Scientist: The target is the transcription regulator AsnC/Lrp ligand binding domain-containing protein.

Target sequence: MAQAYVLLKVTPGYERNIVKELKDLPEVEDINELYGEWDIITKASVERIEDLDALLSEKMRKIEGVTLTSTMIVAEYKY

Starting nanobody, numbered sequentially: QVQLQESGGGLVQAGGSLRLSCAASGSISILTRTDWDRQAPGKQRELVATIISSGTTNYADSVKGRFTISRDNAKNTVYLQMNSLKPEDTAVYYCNAEEQLAPYVAYRYWGQGTQVTVSS

Folding the sequences together gives this model.
């Protein structure tokens, strides 16, 4: 099981549809819209790390209006 | 920034051929992946073909053996050669591409689409 946070920049006006499509992805656990340089942050879980690459390239970045993603993989050790 | 412009669509009879072009405003050598998608009226957008930077290609089952994706770096253009066209290939065809800016940061570029209509 691997977890990551994904920050997204989106084309203005696409926010509602992007949030809707993200909610439909079974890997997605949480979605928050943001003020500032980034528009959306989401948390995702996958069984294997290679499944994360597929989630990003084949699903998240294929949502119309998503222009930039930045991914932060959750470190193994937790306090 | 790269901008993508599709062309080459039109009306063609079943069994005919078309070549779609996806012209980039900058060098396509920075693109890690370019896709052709299509969307027929009332249907969801579907992936048709992918070419990655290594030259490896992948196709939807419905188009394998009939469509070929290719790149021309000198012309900054990605092509979709469509042969043996069927009425069910009728759709708006979109190109979109991805640039890996850093190991965990990627940008996606979207084209506007070109109409392909295949008459029976």

Colleague: Every structure and binding effect here is computed rather than measured.

Scientist: The first round is V105L, in the nanobody's CDR3 loop, where valine rests against target S70. What happens?

Colleague: It ranks better and becomes the reference, the design to beat. Leucine keeps S70 and also reaches target L68, so the added hydrophobic contact probably helps.

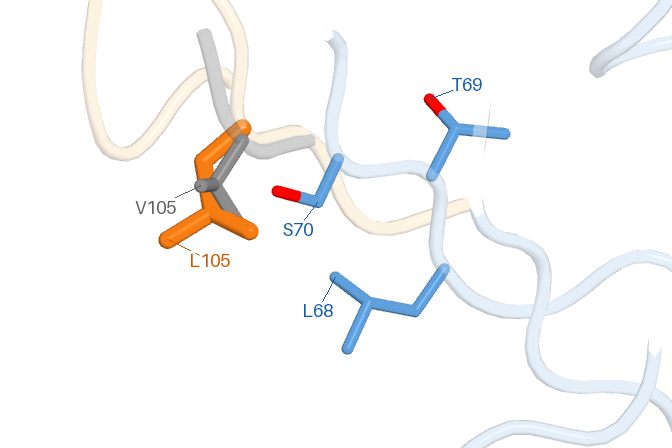
V105L beside target L68, T69 and S70, with the old side chain gray, the new one orange and the target blue. Here and below, any dashes link polar atoms that lie close in one sampled model; a bond that most other predictions lack is treated as absent in the text.

Scientist: What about D35R in CDR1? The aspartate forms a salt bridge with target K62.

Colleague: Computed binding goes down sharply, and no reliable bound arrangement emerges. Reversing the charge likely turns attraction to the lysine into repulsion. D35 stays.

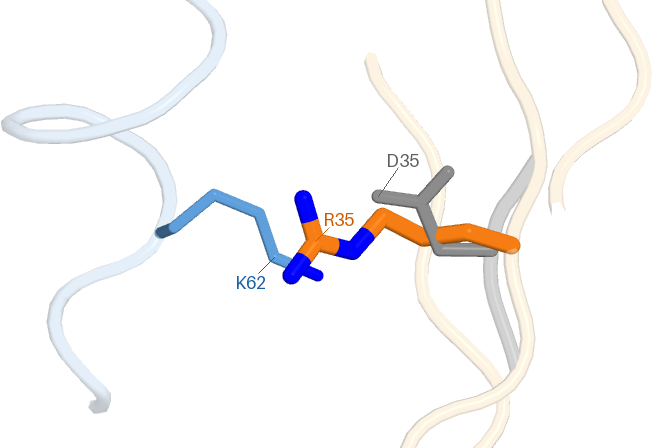
D35R near target K62, with the variant overlaid on the earlier pose.

Scientist: And Y104D+A106I in CDR3? Y104 lies against target L52, L56, T71 and I73, and A106 against R61. Their backbones hydrogen-bond to target T71 and T69, respectively.

Colleague: The pair ranks far worse and is dropped. Both backbone bonds survive and isoleucine still touches R61, but aspartate loses all the tyrosine's packing. That loss is the likelier cause, though the changes aren't separated.

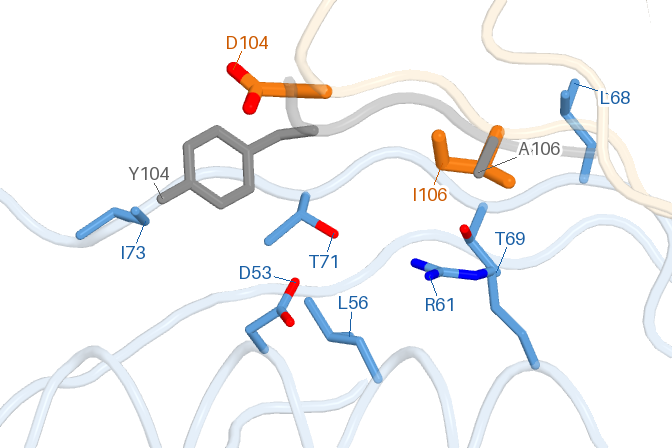
Y104D+A106I with target residues including L56, R61, T71 and I73.

Scientist: Next is Y107A+R108L, also in CDR3. Y107 touches target L68. R108 leans on target R61 and T67, bonds backbone to backbone with T67, and sits near positively charged K62.

Colleague: The calculation favors this pair, making it the new reference. Alanine only grazes T67 and L68, while leucine keeps the backbone bond and nestles against R61, V66, T67 and L68. Less repulsion and more packing could explain the gain, but neither change can be credited alone.

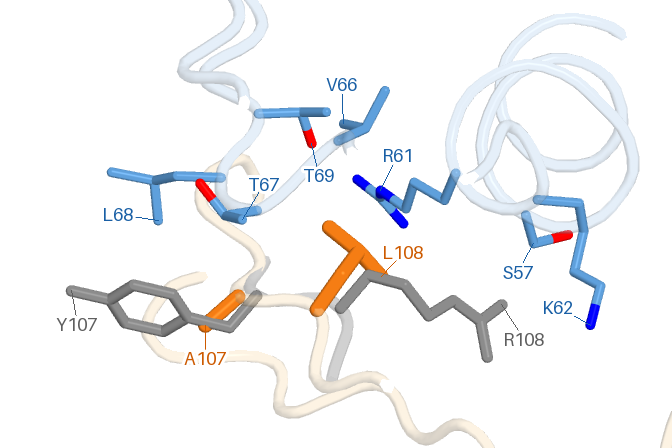
Y107A+R108L with target residues including R61, K62, V66, T67 and L68.

Scientist: Does L31F matter? That CDR1 leucine has no consistent contact with the target.

Colleague: The ranking barely moves, so leucine stays. Phenylalanine finds no lasting contact either.

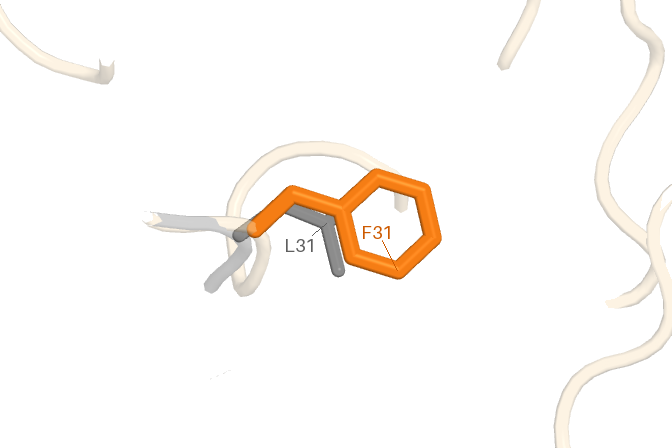
L31F, with no target residue close enough to draw.

Scientist: How does A106Y fare? The alanine touches target R61 and shares a backbone hydrogen bond with T69.

Colleague: It is expected to help, and joins the reference. The partners are unchanged, so they don't explain the gain. An aromatic ring may simply cover the arginine better than a methyl group does.

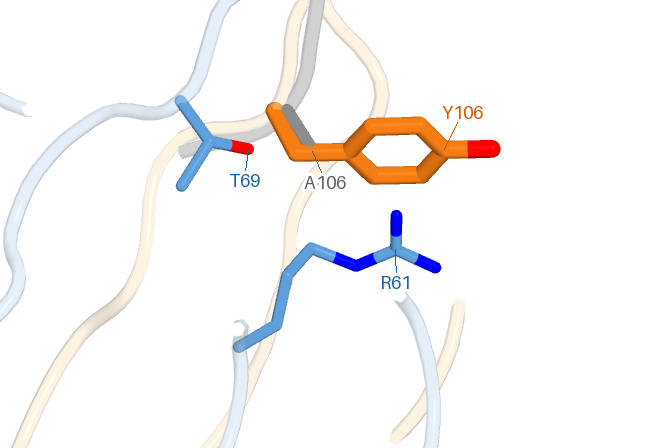
A106Y beside target R61 and T69.

Scientist: Now L108F, replacing the leucine that sits against target R61, V66, T67 and L68.

Colleague: That ranks much worse, and leucine remains. Phenylalanine keeps those neighbors and the backbone bond, and even adds target T69. The contacts don't account for the drop, but a rigid ring may fit this spot poorly.

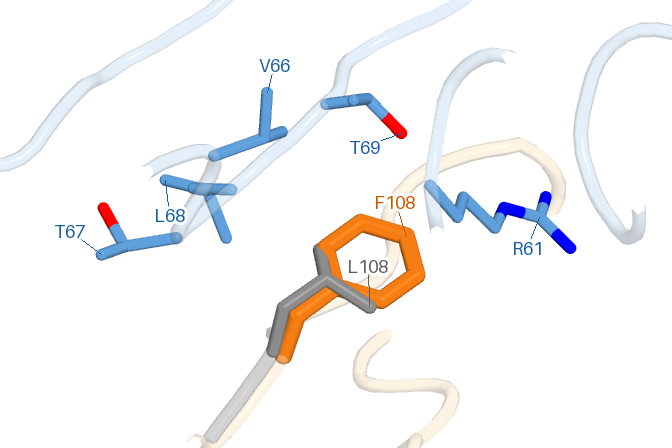
L108F among target R61 and V66 through T69.

Scientist: What does L108Y do in place of that same leucine?

Colleague: It is strongly disfavored and set aside. Tyrosine hydrogen-bonds to target T69 and the backbone of L56, but loses L68. Elsewhere, nanobody R45 loses its salt bridge to target E64, and nanobody Y106 leaves target R61, which gains a bridge to nanobody D35. The ring seems to force a costly rearrangement.

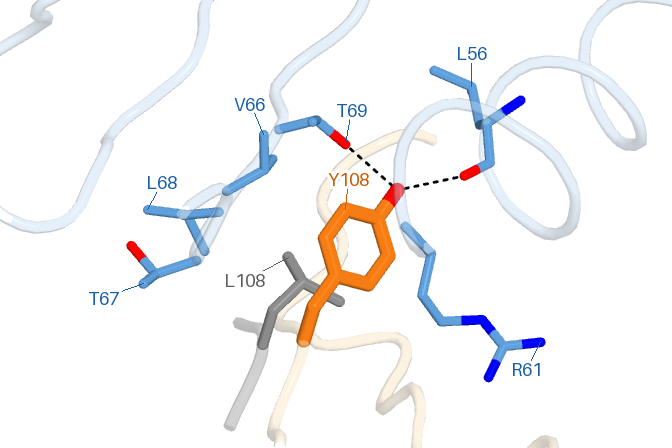
L108Y among target L56, R61 and V66 through T69.

Scientist: How about N96E? This CDR3 asparagine hydrogen-bonds to target K62.

Colleague: Computed binding goes down, so we keep asparagine. Glutamate does form a salt bridge with K62, but nanobody D35 and D37 already pair with that lysine. Another acid may crowd them, or cost too much to strip of water.

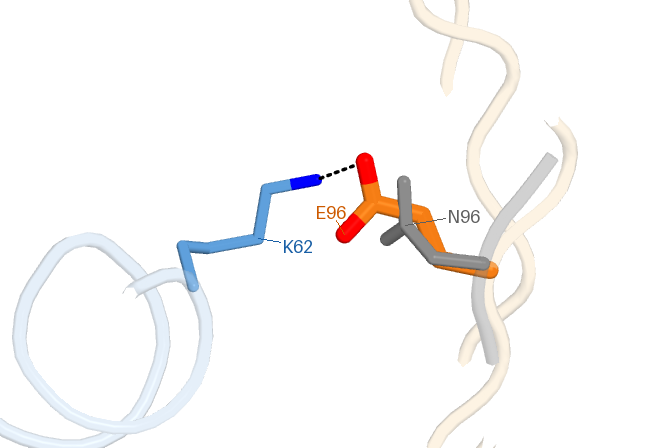
N96E beside target K62.

Scientist: And L105I, where leucine contacts target L68 and S70?

Colleague: It ranks about level with the reference, which stands. Isoleucine touches the same residues, suggesting either shape can span them.

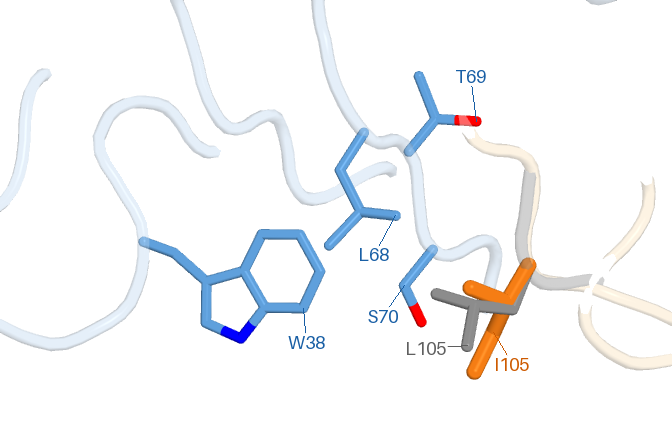
L105I near target W38, L68, T69 and S70.

Scientist: Take Y104L. In the current reference, tyrosine lies against target T71 and I73, with its backbone bonded to T71.

Colleague: The calculation shows little difference, and tyrosine stays. Leucine preserves all those contacts, so the ring appears dispensable.

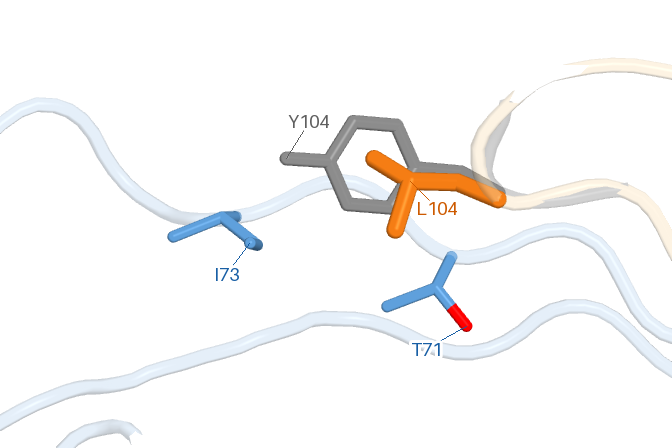
Y104L beside target T71 and I73.

Scientist: What of L108V, shortening the side chain against target R61, V66, T67 and L68?

Colleague: Predicted binding holds about steady, and L108 is retained. Valine gives up L68 but keeps the rest, including the backbone bond. A smaller aliphatic group seems easier to accommodate than a ring.

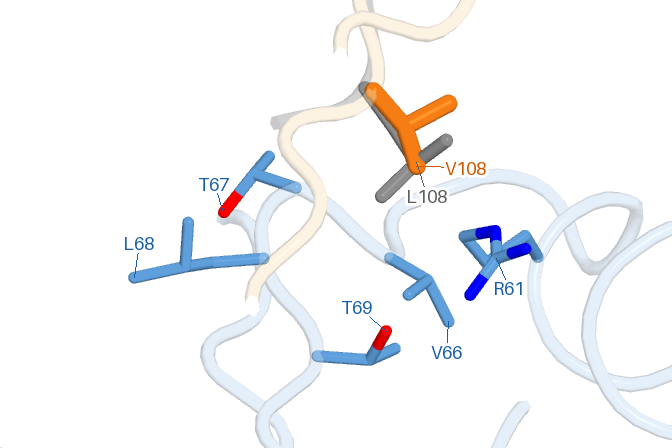
L108V among target R61 and V66 through T69.

Scientist: Then A107R? The alanine only brushes target T67 and L68.

Colleague: It is expected to hurt and isn't adopted. Arginine rests on L68 but gains no salt bridge. An unpaired charge beside a hydrophobic residue may be the cost.

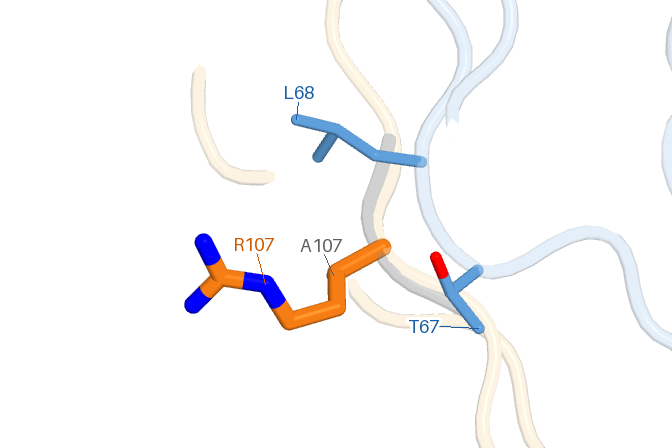
A107R near target T67 and L68.

Scientist: What comes of L31F+Q100R, in CDR1 and CDR3? Neither original residue touches the target consistently.

Colleague: The ranking is much the same, so neither is kept. The replacements also make no regular contact, which probably explains it.

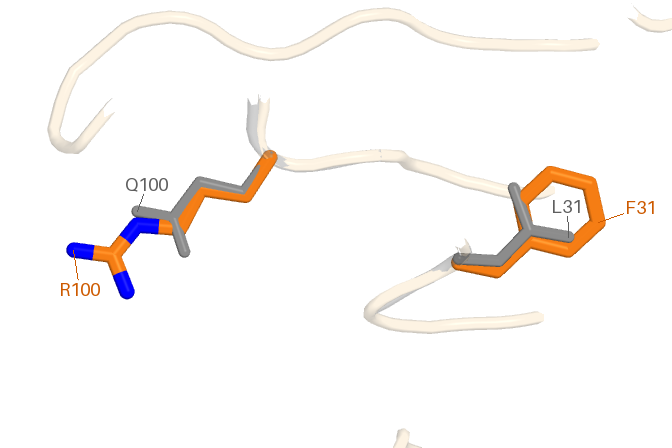
L31F+Q100R, with no target residue within drawing range.

Scientist: How does Y104W compare, given tyrosine's contacts with target T71 and I73?

Colleague: It is neither favored nor disfavored, leaving tyrosine in place. Tryptophan keeps the same packing and backbone bond, and its extra bulk finds no new partner.

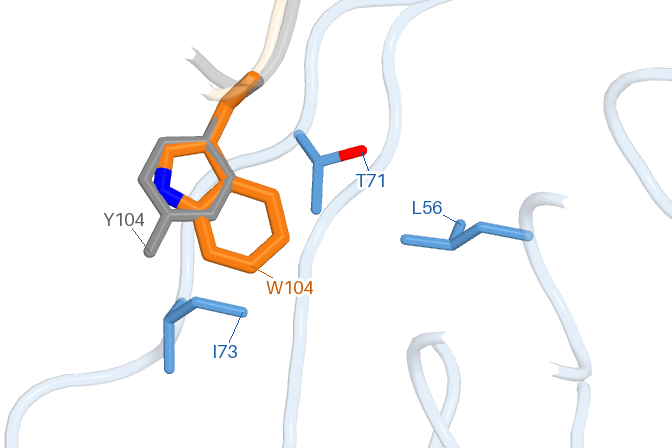
Y104W near target L56, T71 and I73.

Scientist: And Y106H? Tyrosine lies along target R61, with its backbone bonded to T69.

Colleague: Computed binding is essentially unchanged, and Y106 remains. Histidine keeps both contacts and adds a hydrogen bond to R61, which may compensate for its smaller ring.

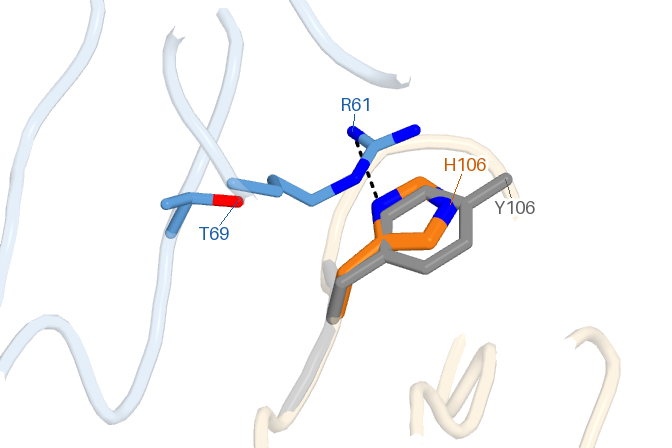
Y106H beside target R61 and T69.

Scientist: Consider Y104K+L108H. Tyrosine covers target T71 and I73, and leucine covers R61, V66, T67 and L68.

Colleague: Together they rank far worse and are discarded. Those contacts and both backbone bonds persist, and histidine adds a hydrogen bond to target T69, so no lost contact explains it. A ring at 108 fits the earlier pattern, but lysine's charge near I73 could also contribute.

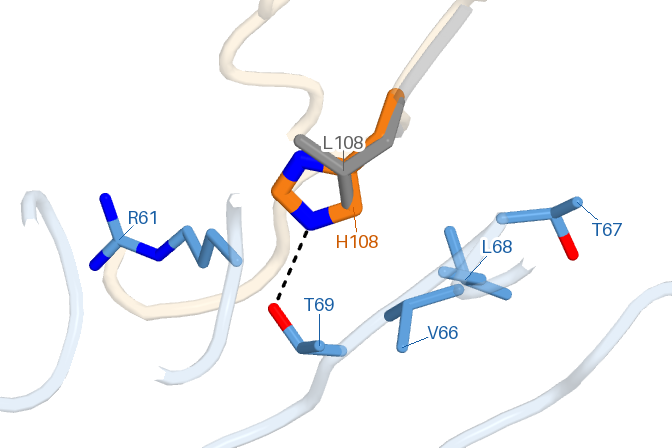
L108H among target R61 and V66 through T69.

Scientist: What about E98Q in CDR3, where glutamate forms a salt bridge with target R61?

Colleague: It makes no clear difference to the ranking, so glutamate stays. Glutamine lies against R61 and hydrogen-bonds to it and to the backbone of target S57, plausibly offsetting the lost bridge.

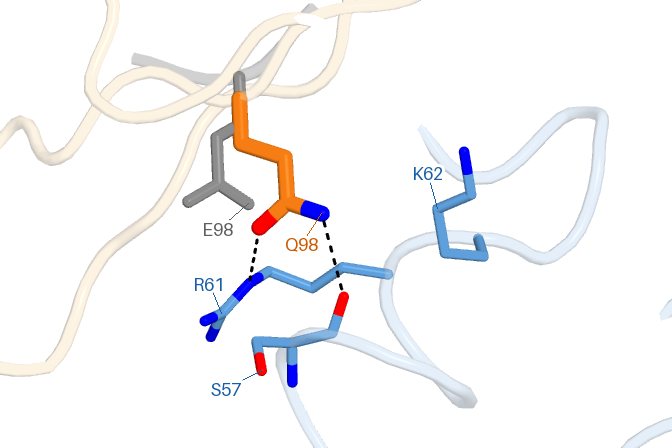
E98Q near target S57, R61 and K62.

Scientist: Which design comes out best overall?

Colleague: The one carrying V105L+A106Y+Y107A+R108L. It ranks far better than the start, and its interface is predicted with confidence.

Its sequence: QVQLQESGGGLVQAGGSLRLSCAASGSISILTRTDWDRQAPGKQRELVATIISSGTTNYADSVKGRFTISRDNAKNTVYLQMNSLKPEDTAVYYCNAEEQLAPYLYALYWGQGTQVTVSS

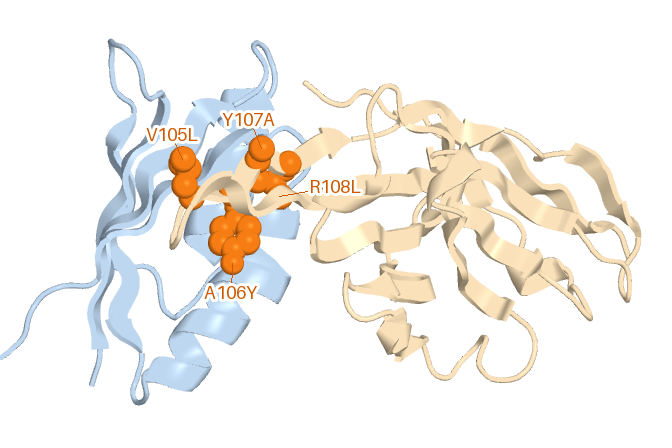
The final complex, with the target pale blue, the nanobody pale orange and the changed side chains as orange spheres.

Scientist: So what does this target want from a binder?

Colleague: The predictions favor a CDR3 running along the target's strand, with binder positions 104, 106 and 108 bonding backbone to backbone with target T71, T69 and T67. On the binder, they favor a large, uncharged side chain at 104, leucine or isoleucine at 105, and tyrosine or histidine at 106 against target R61. Alanine suffices at 107, and 108 suits leucine or valine.

Around target K62, the favored arrangement is acidic binder D35 and D37 with neutral N96. Binder 98 can meet target R61 with glutamate or glutamine. In the nanobody framework, R45 pairs with target E64 and W110 covers K62 through E64, although, like D37, neither was varied.

The calculations argue against rings at binder 108, arginine at 35 or 107, and glutamate at 96. Charge at 104 is suspect too, though it only appears in paired changes.